Interviewer: How does a small protein satisfy the backbone of an exposed strand while covering the oily side chains beside it? That is the problem on this leucine-rich repeat domain-containing protein from Flavobacteriales.

The target is: MLNVPLQVFPEWITDVKTLKCLMIRGSDIDVIPESVIKLDKLKTFRIEDCPFDKVPDWFYKMHHLKYLGFRDTKIKCLNPGLFPKNLKQLHLDGTRFYETADFEDLKTALKGTKVY

The starting 65-residue minibinder is: EKVYELYFDYSKEPTLTVVLVDDEKDKIVGEVTLDAEVIEEIQNAKSPAEAFYILAEILFKLQNQ

Here is the predicted structure of the unmutated complex.
């Protein structure tokens, strides 16, 4: 069977200028390309159950996002300054941070965001 | 305005669910789930624009039926 998992971010989606919601689940993706900043209508972005381990330094520029999820990923560091300001929800369950003091610090730093 | 939602699920057999929404009415106007064979075709496209063209034709037909 040649059903190869999705190993590379599907960058063609950055040409979908009216993309409002993107969810990628259960793939081998470990990098998000900066070209996703072009998606200025994107409200929901979830990458879940993937080996993804680093929130990009430019991610705070996604200022239209309302819902962000990294459930069941390998994220190693959480800097509150990496997240857009207007988030309604941030999902981190299943990451190493869910049970840590860093998780509580993040909840405090992201006032107005429901952090799971 | 019409907006897209894309759901890639590779936890089992790979699928890509594409939803077209009339954002002003908050109403789904088209939905299709693409299997691994179609996803592979999109991923093997010569360029990102070609991949999007393949997807857009599928959705255009659904919207105009």
């Amino acid at each position: 069977m040649l059903n190869v998992p999705l190993q590379v971010f599907p960058e063609w989606i950055t040409d979908v200028k009216t993309l409002k919601c993107l969810m990628i689940r259960g793939s081998d993706i470990d990098v998000i390309p900066e070209s996703v900043i072009k998606l200025d209508k994107l409200k929901t972005f979830r990458i879940e159950d993937c080996p993804f381990d680093k929130v990009p330094d430019w991610f705070y520029k996604m200022h239209h996002l309302k819902y962000l999820g990294f459930r069941d990923t390998k994220i190693k560091c959480l800097n509150p300054g990496l997240f857009p300001k207007n988030l309604k929800q941030l999902h981190l369950d299943g990451t190493r941070f869910y049970e840590t003091a860093d998780f509580e610090d993040l909840k405090t730093a992201l006032k107005g965001t429901k952090v799971y | 305005e019409k907006v897209y939602e894309l759901y890639f699920d590779y936890s089992k057999e790979p699928t890509l669910t594409v939803v077209l929404v009339d954002d002003e009415k908050d109403k789904i106007v088209g939905e299709v789930t693409l299997d691994a064979e179609v996803i592979e075709e999109i991923q093997n496209a010569k360029s990102p624009a070609e991949a999007f063209y393949i997807l857009a034709e599928i959705l255009f037909k659904l919207q105009n039926q």

Designer: Every structure and binding effect here is computed, not measured. In the starting model, the binder's first strand pairs with that target strand.

Interviewer: Take Y4Q+E5L+L16P. On the first strand, Tyr4 touches target Val16 and Leu19, and Glu5 target Cys21. On the second, Leu16 meets target Trp12.

Designer: A large predicted loss, with no reliable placement on the target. Proline may disrupt its strand, though the replacements cannot be separated.

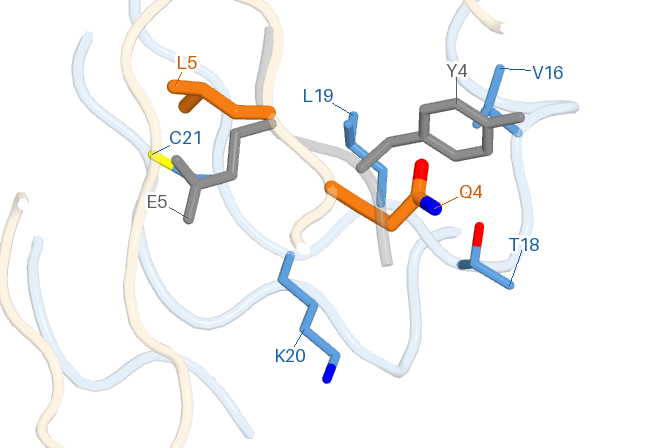
Y4Q+E5L near target Val16, Leu19 and Cys21, with old side chains gray, new ones orange and target residues blue. The close-ups each come from a single predicted structure, whose polar contacts are dashed; a bond that most other predictions lack is treated as absent in the text.

Interviewer: And Y4L+L6Y+F8I? Along from Tyr4, binder Leu6 and Phe8 both contact target Trp12 and Ile13, among other hydrophobic residues.

Designer: It underperforms badly in silico and finds no dependable pose. Reshaping these side chains together probably spoils the fit.

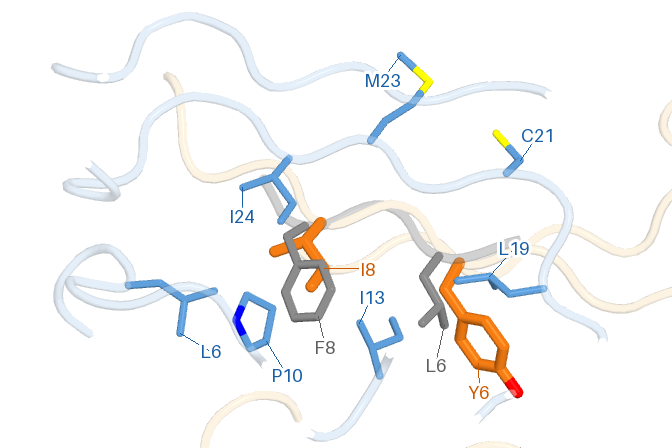
L6Y+F8I near target Ile13, Leu19 and Ile24.

Interviewer: What about V3I+Y7L+E40D? Strand residue Val3 meets target Lys20, Tyr7 covers target Cys21 and Met23, and first-helix Glu40 grazes target Leu2.

Designer: The predicted loss is large. Ile3 keeps its partner and Asp40 brushes target Val4, but Leu7 misses target Cys21. Losing the broad ring may contribute.

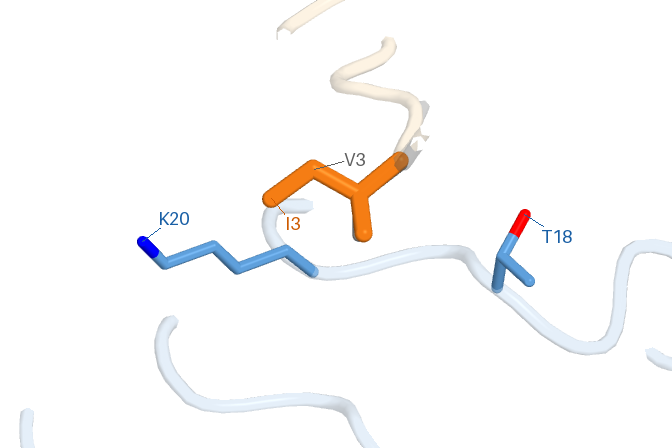
V3I beside target Thr18 and Lys20.

Interviewer: K2L+Y10F+S11T? Strand residue Lys2 brushes target Thr18. In the following loop, Tyr10 contacts target Pro5, Leu6 and Ser27, while Ser11 skims target Arg25.

Designer: Essentially no predicted change, so the start remains the working design. Phe10 trades target Pro5 for Gly26, and Thr11 rests against target Arg25, perhaps an even exchange.

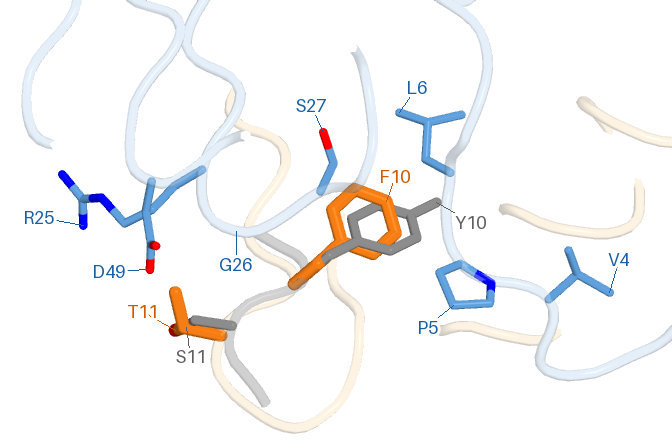
Y10F+S11T near target Pro5, Leu6 and Arg25.

Interviewer: P48R replaces a second-helix proline lying against target Trp12.

Designer: It comes out level in silico. Arg48 forms a salt bridge with target Asp15 and a hydrogen bond with target Thr14, which may only offset the lost tryptophan contact.

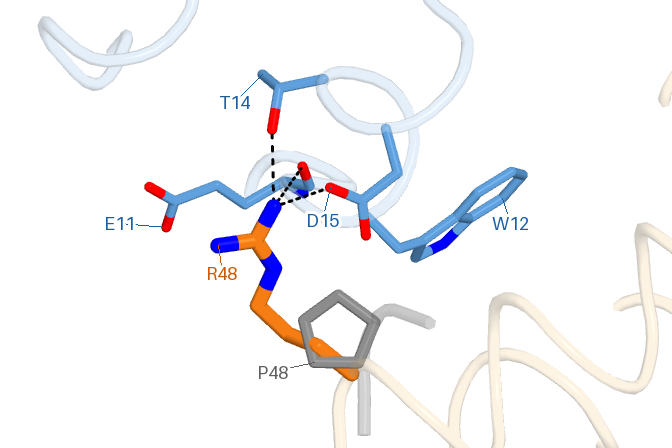
P48R near target Trp12, Thr14 and Asp15.

Interviewer: In that helix, Phe52 touches target Val16. What does F52Y do?

Designer: The prediction hardly moves. Tyr52 keeps that contact and adds target Asp15, so the hydroxyl seems merely tolerated.

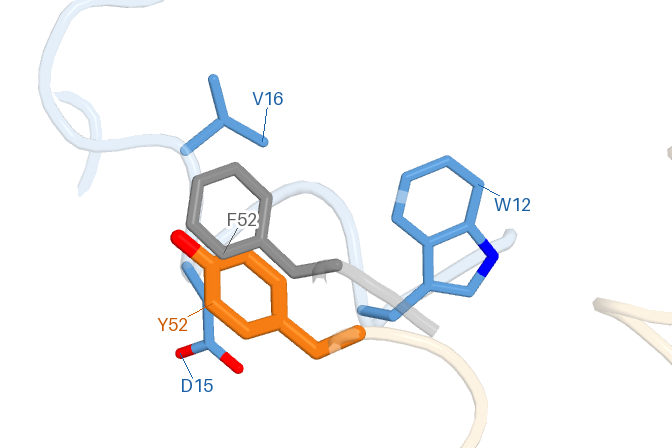
F52Y beside target Asp15 and Val16.

Interviewer: V3D+Y7I+P48Y, at the positions meeting target Lys20, Cys21 with Met23, and Trp12?

Designer: A heavy predicted loss. Asp3 and Tyr48 keep their partners, but Ile7 misses target Cys21, and binder Phe8 and Leu16 leave target Trp12. Removing binder Tyr7 is again a suspect, though unproven.

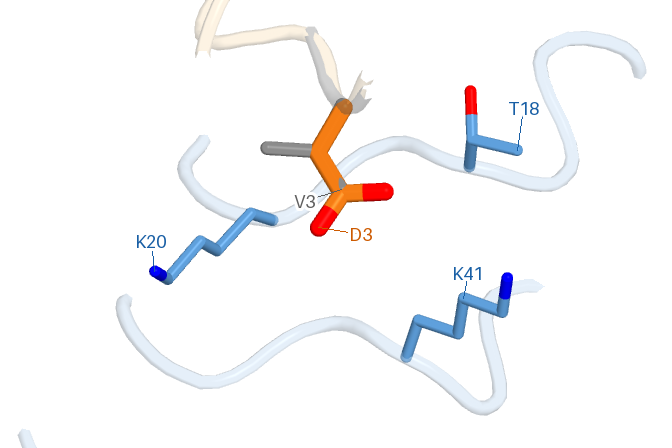
V3D near target Thr18, Lys20 and Lys41.

Interviewer: Q43N shortens a first-helix glutamine that just reaches target Leu6.

Designer: A tie in silico. Asn43 hydrogen-bonds to target Trp12, possibly gaining little over a bond to water.

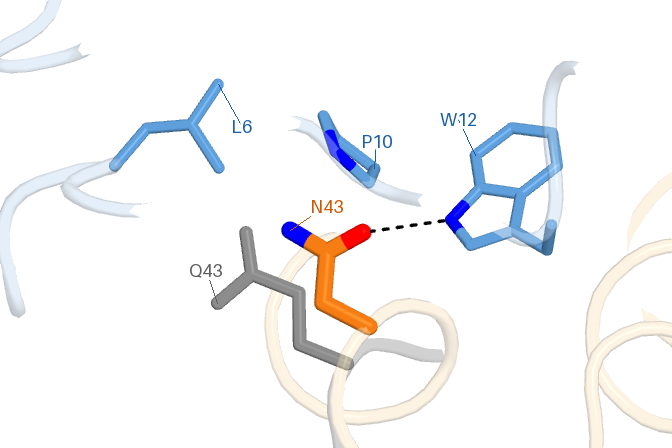
Q43N near target Leu6, Pro10 and Trp12.

Interviewer: Y10M removes the loop's ring from target Pro5, Leu6 and Ser27.

Designer: Predicted binding is about the same. Met10 swaps target Pro5 for Gly26 and retains the backbone bond to target Arg25, suggesting the ring is dispensable.

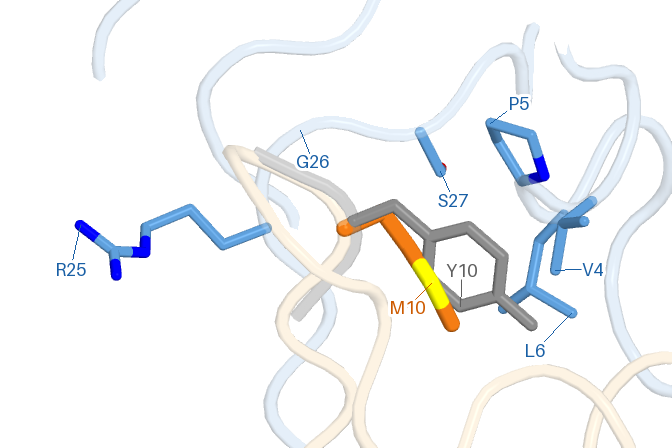
Y10M near target Leu6, Arg25 and Ser27.

Interviewer: L16I alters the second-strand leucine touching target Trp12.

Designer: That outperforms the start in silico and becomes the working design. Ile16 has no stable target contact, but binder Phe52 gains target Asp15, and binder Leu59 reaches target Val16. Beta-branched residues suit strands, so it may help indirectly by adjusting the binder's core.

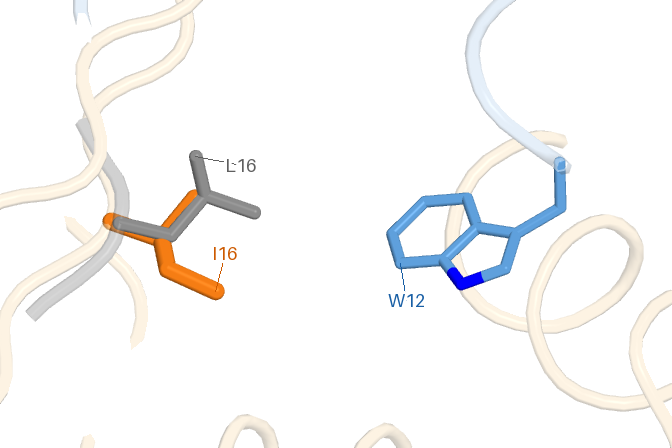
L16I with target Trp12.

Interviewer: On that background, Y4L+Y10W+I42L? Tyr4 contacts target Val16, Tyr10 target Pro5 and Leu6, and first-helix Ile42 target Trp12.

Designer: It underperforms sharply in silico. Trp10 adds a hydrogen bond to target Val4's backbone and Leu42 keeps its partner. However, binder Leu4 and Leu59 miss target Val16, and binder Leu55 leaves target Trp12. Thinner hydrophobic cover could explain it.

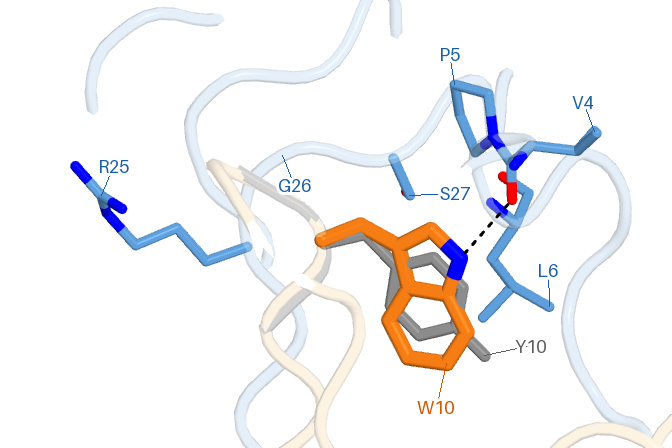
Y10W near target Val4, Pro5 and Leu6.

Interviewer: And Q43F? Binder Gln43 now hydrogen-bonds to the backbone of target Val4.

Designer: A predicted loss. Phe43 leans against target Trp12, which perhaps fails to repay the missing bond in this setting.

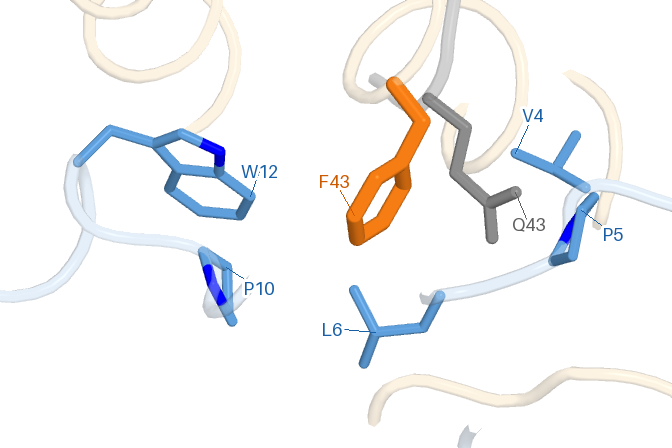
Q43F near target Val4 and Trp12.

Interviewer: What of Y10F+E41R+Q43F? Tyr10 meets target Pro5 and Leu6, Gln43 bonds to target Val4, and first-helix Glu41 has no lasting target contact.

Designer: A predicted gain, and all three enter the working design. Phe43 now spans target Leu6, Pro10 and Trp12, Phe10 keeps target Leu6, and Arg41 stays off the interface. Since Q43F alone loses, context matters. Dropping the tyrosine hydroxyl might let Phe43 settle better, but E41R could also contribute.

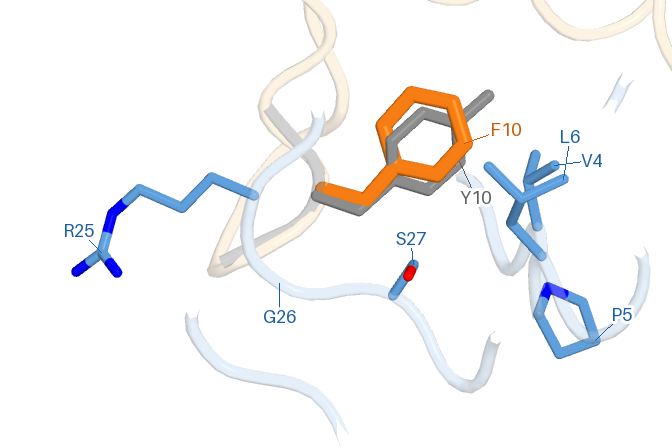
Y10F near target Pro5, Leu6 and Arg25.

Interviewer: K2M+E5I+D9G? These first-strand residues respectively graze target Thr18, touch target Cys21 and lie against target Arg25.

Designer: The design underperforms by a wide margin in silico. Met2 and Ile5 keep similar contacts, but Gly9 scarcely reaches the arginine, and binder Tyr7 loses target Cys21. Glycine may loosen the strand while removing a helpful charge.

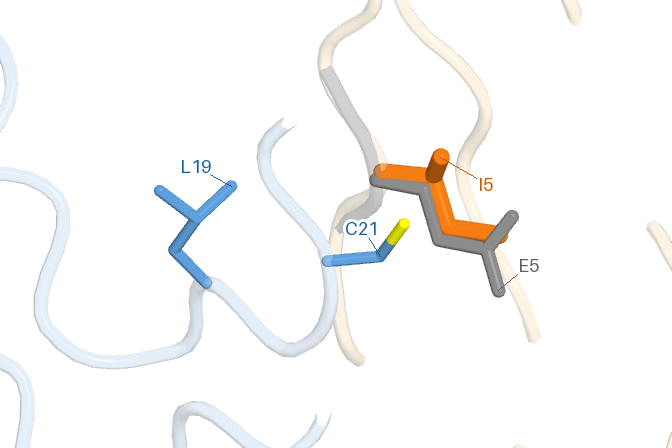
E5I beside target Leu19 and Cys21.

Interviewer: F8M+D23Y+F43Y? Phe8 sits against target Leu22 and Ile24, loop residue Asp23 pairs with target Lys20, and Phe43 covers target Leu6, Pro10 and Trp12.

Designer: This brings a predicted loss. Met8 shifts from target Leu22 toward Pro10 and Trp12, Tyr43 shifts toward target Val4 and Pro5, and Tyr23 touches the lysine without a salt bridge. Any of these could be responsible.

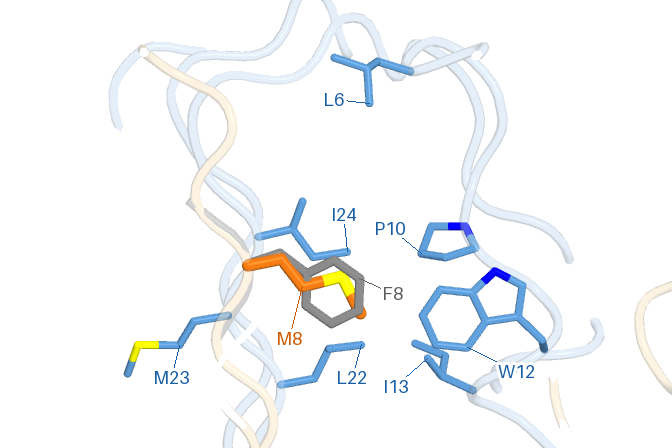
F8M near target Trp12, Leu22 and Ile24.

Interviewer: K2Q+L6E+F52Y? Lys2 skims target Thr18, binder Leu6 contacts target Ile13 and Leu19, and Phe52 meets target Asp15 and Val16.

Designer: A steep predicted loss, leaving no trustworthy pose. F52Y alone is neutral in the starting design, so burying a charge among hydrophobic residues with L6E is the likeliest cause.

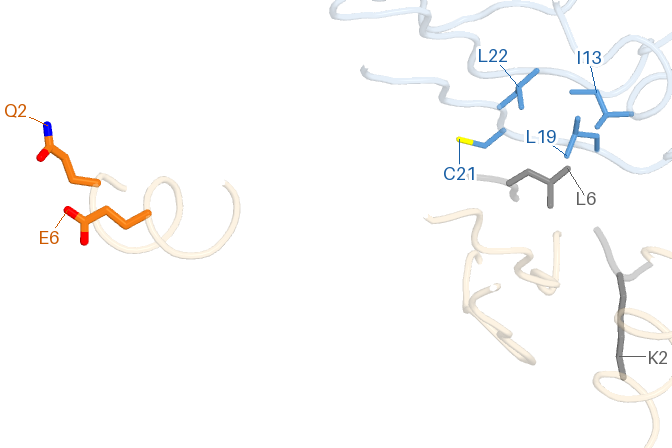
K2Q+L6E laid onto the earlier design's pose, near target Ile13 and Leu19.

Interviewer: S11T+E31S+E50D? Ser11 lightly touches target Arg25, Gly26 and Asp49. The glutamates, in the third strand and second helix, make no persistent target contact.

Designer: No appreciable change in silico. Thr11 settles against target Arg25 and the others remain off the interface, presumably altering little.

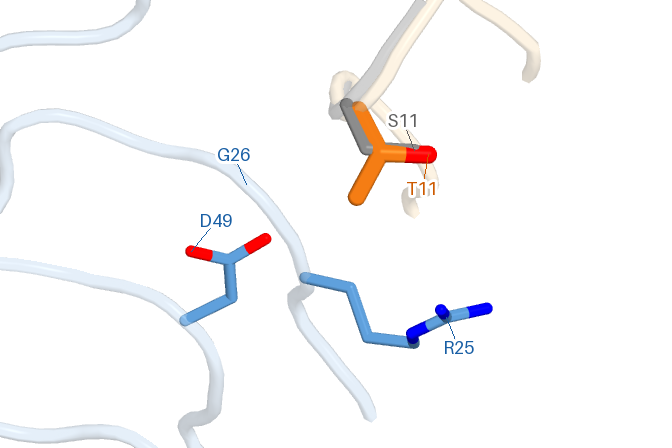
S11T near target Arg25, Gly26 and Asp49.

Interviewer: And S11T alone, from the same glancing contacts?

Designer: It roughly matches the working design in silico. Threonine again meets target Arg25, but its extra methyl apparently adds little.

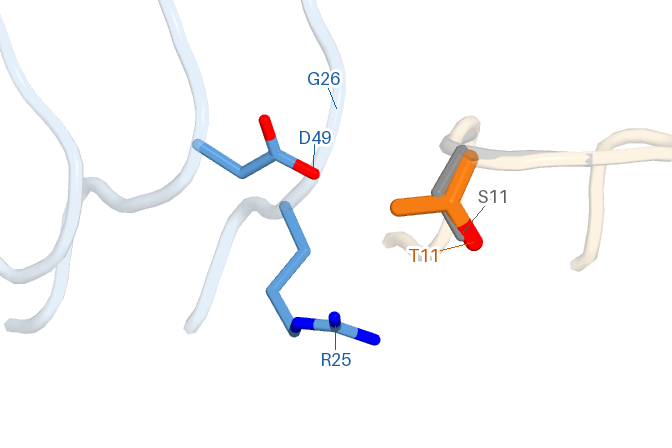
S11T beside target Arg25, Gly26 and Asp49.

Interviewer: Which design is best overall?

Designer: The one carrying Y10F+L16I+E41R+Q43F. It far outperforms the start in silico, with a confidently predicted interface.

Its sequence is: EKVYELYFDFSKEPTITVVLVDDEKDKIVGEVTLDAEVIERIFNAKSPAEAFYILAEILFKLQNQ

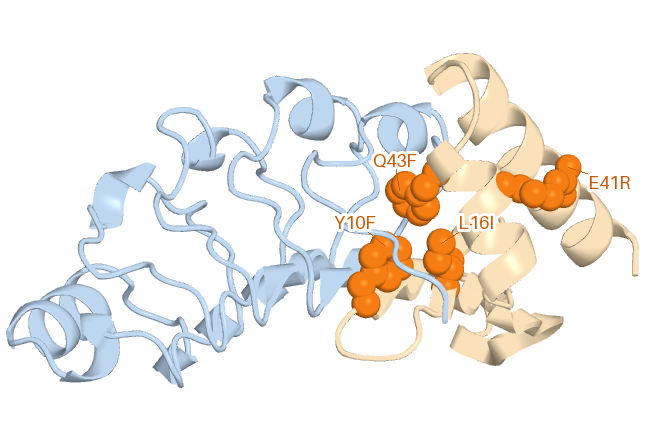
The final complex, with target pale blue, binder pale orange and side chains differing from the start as orange spheres.

Interviewer: What does this target want from a binder?

Designer: The predictions favor a strand and adjoining loop whose positions 4, 6, 8 and 10 make backbone hydrogen bonds along the target from Thr18 to Arg25. Binder Tyr4, Leu6 and Phe8 supply hydrophobic packing on one face, and Tyr7 covers target Cys21 and Met23 on the other. Acidic binder residues Glu1, Asp9 and Asp23 sit by target Lys41, Arg25 and Lys20, respectively.

They also favor nonpolar helix residues around target Trp12, at binder positions 42, 43, 48, 51 and 55, although Phe43 appears in a gain only alongside Y10F+E41R. Isoleucine is preferred to leucine at binder position 16, while position 10 accepts tyrosine, phenylalanine or methionine.

The cautions come from combined replacements and are less certain: avoid charge at binder position 6, proline or glycine within the strands, and stripping the rings from positions 4, 7 and 8. Extra polar contacts at the rim bring no predicted gain by themselves.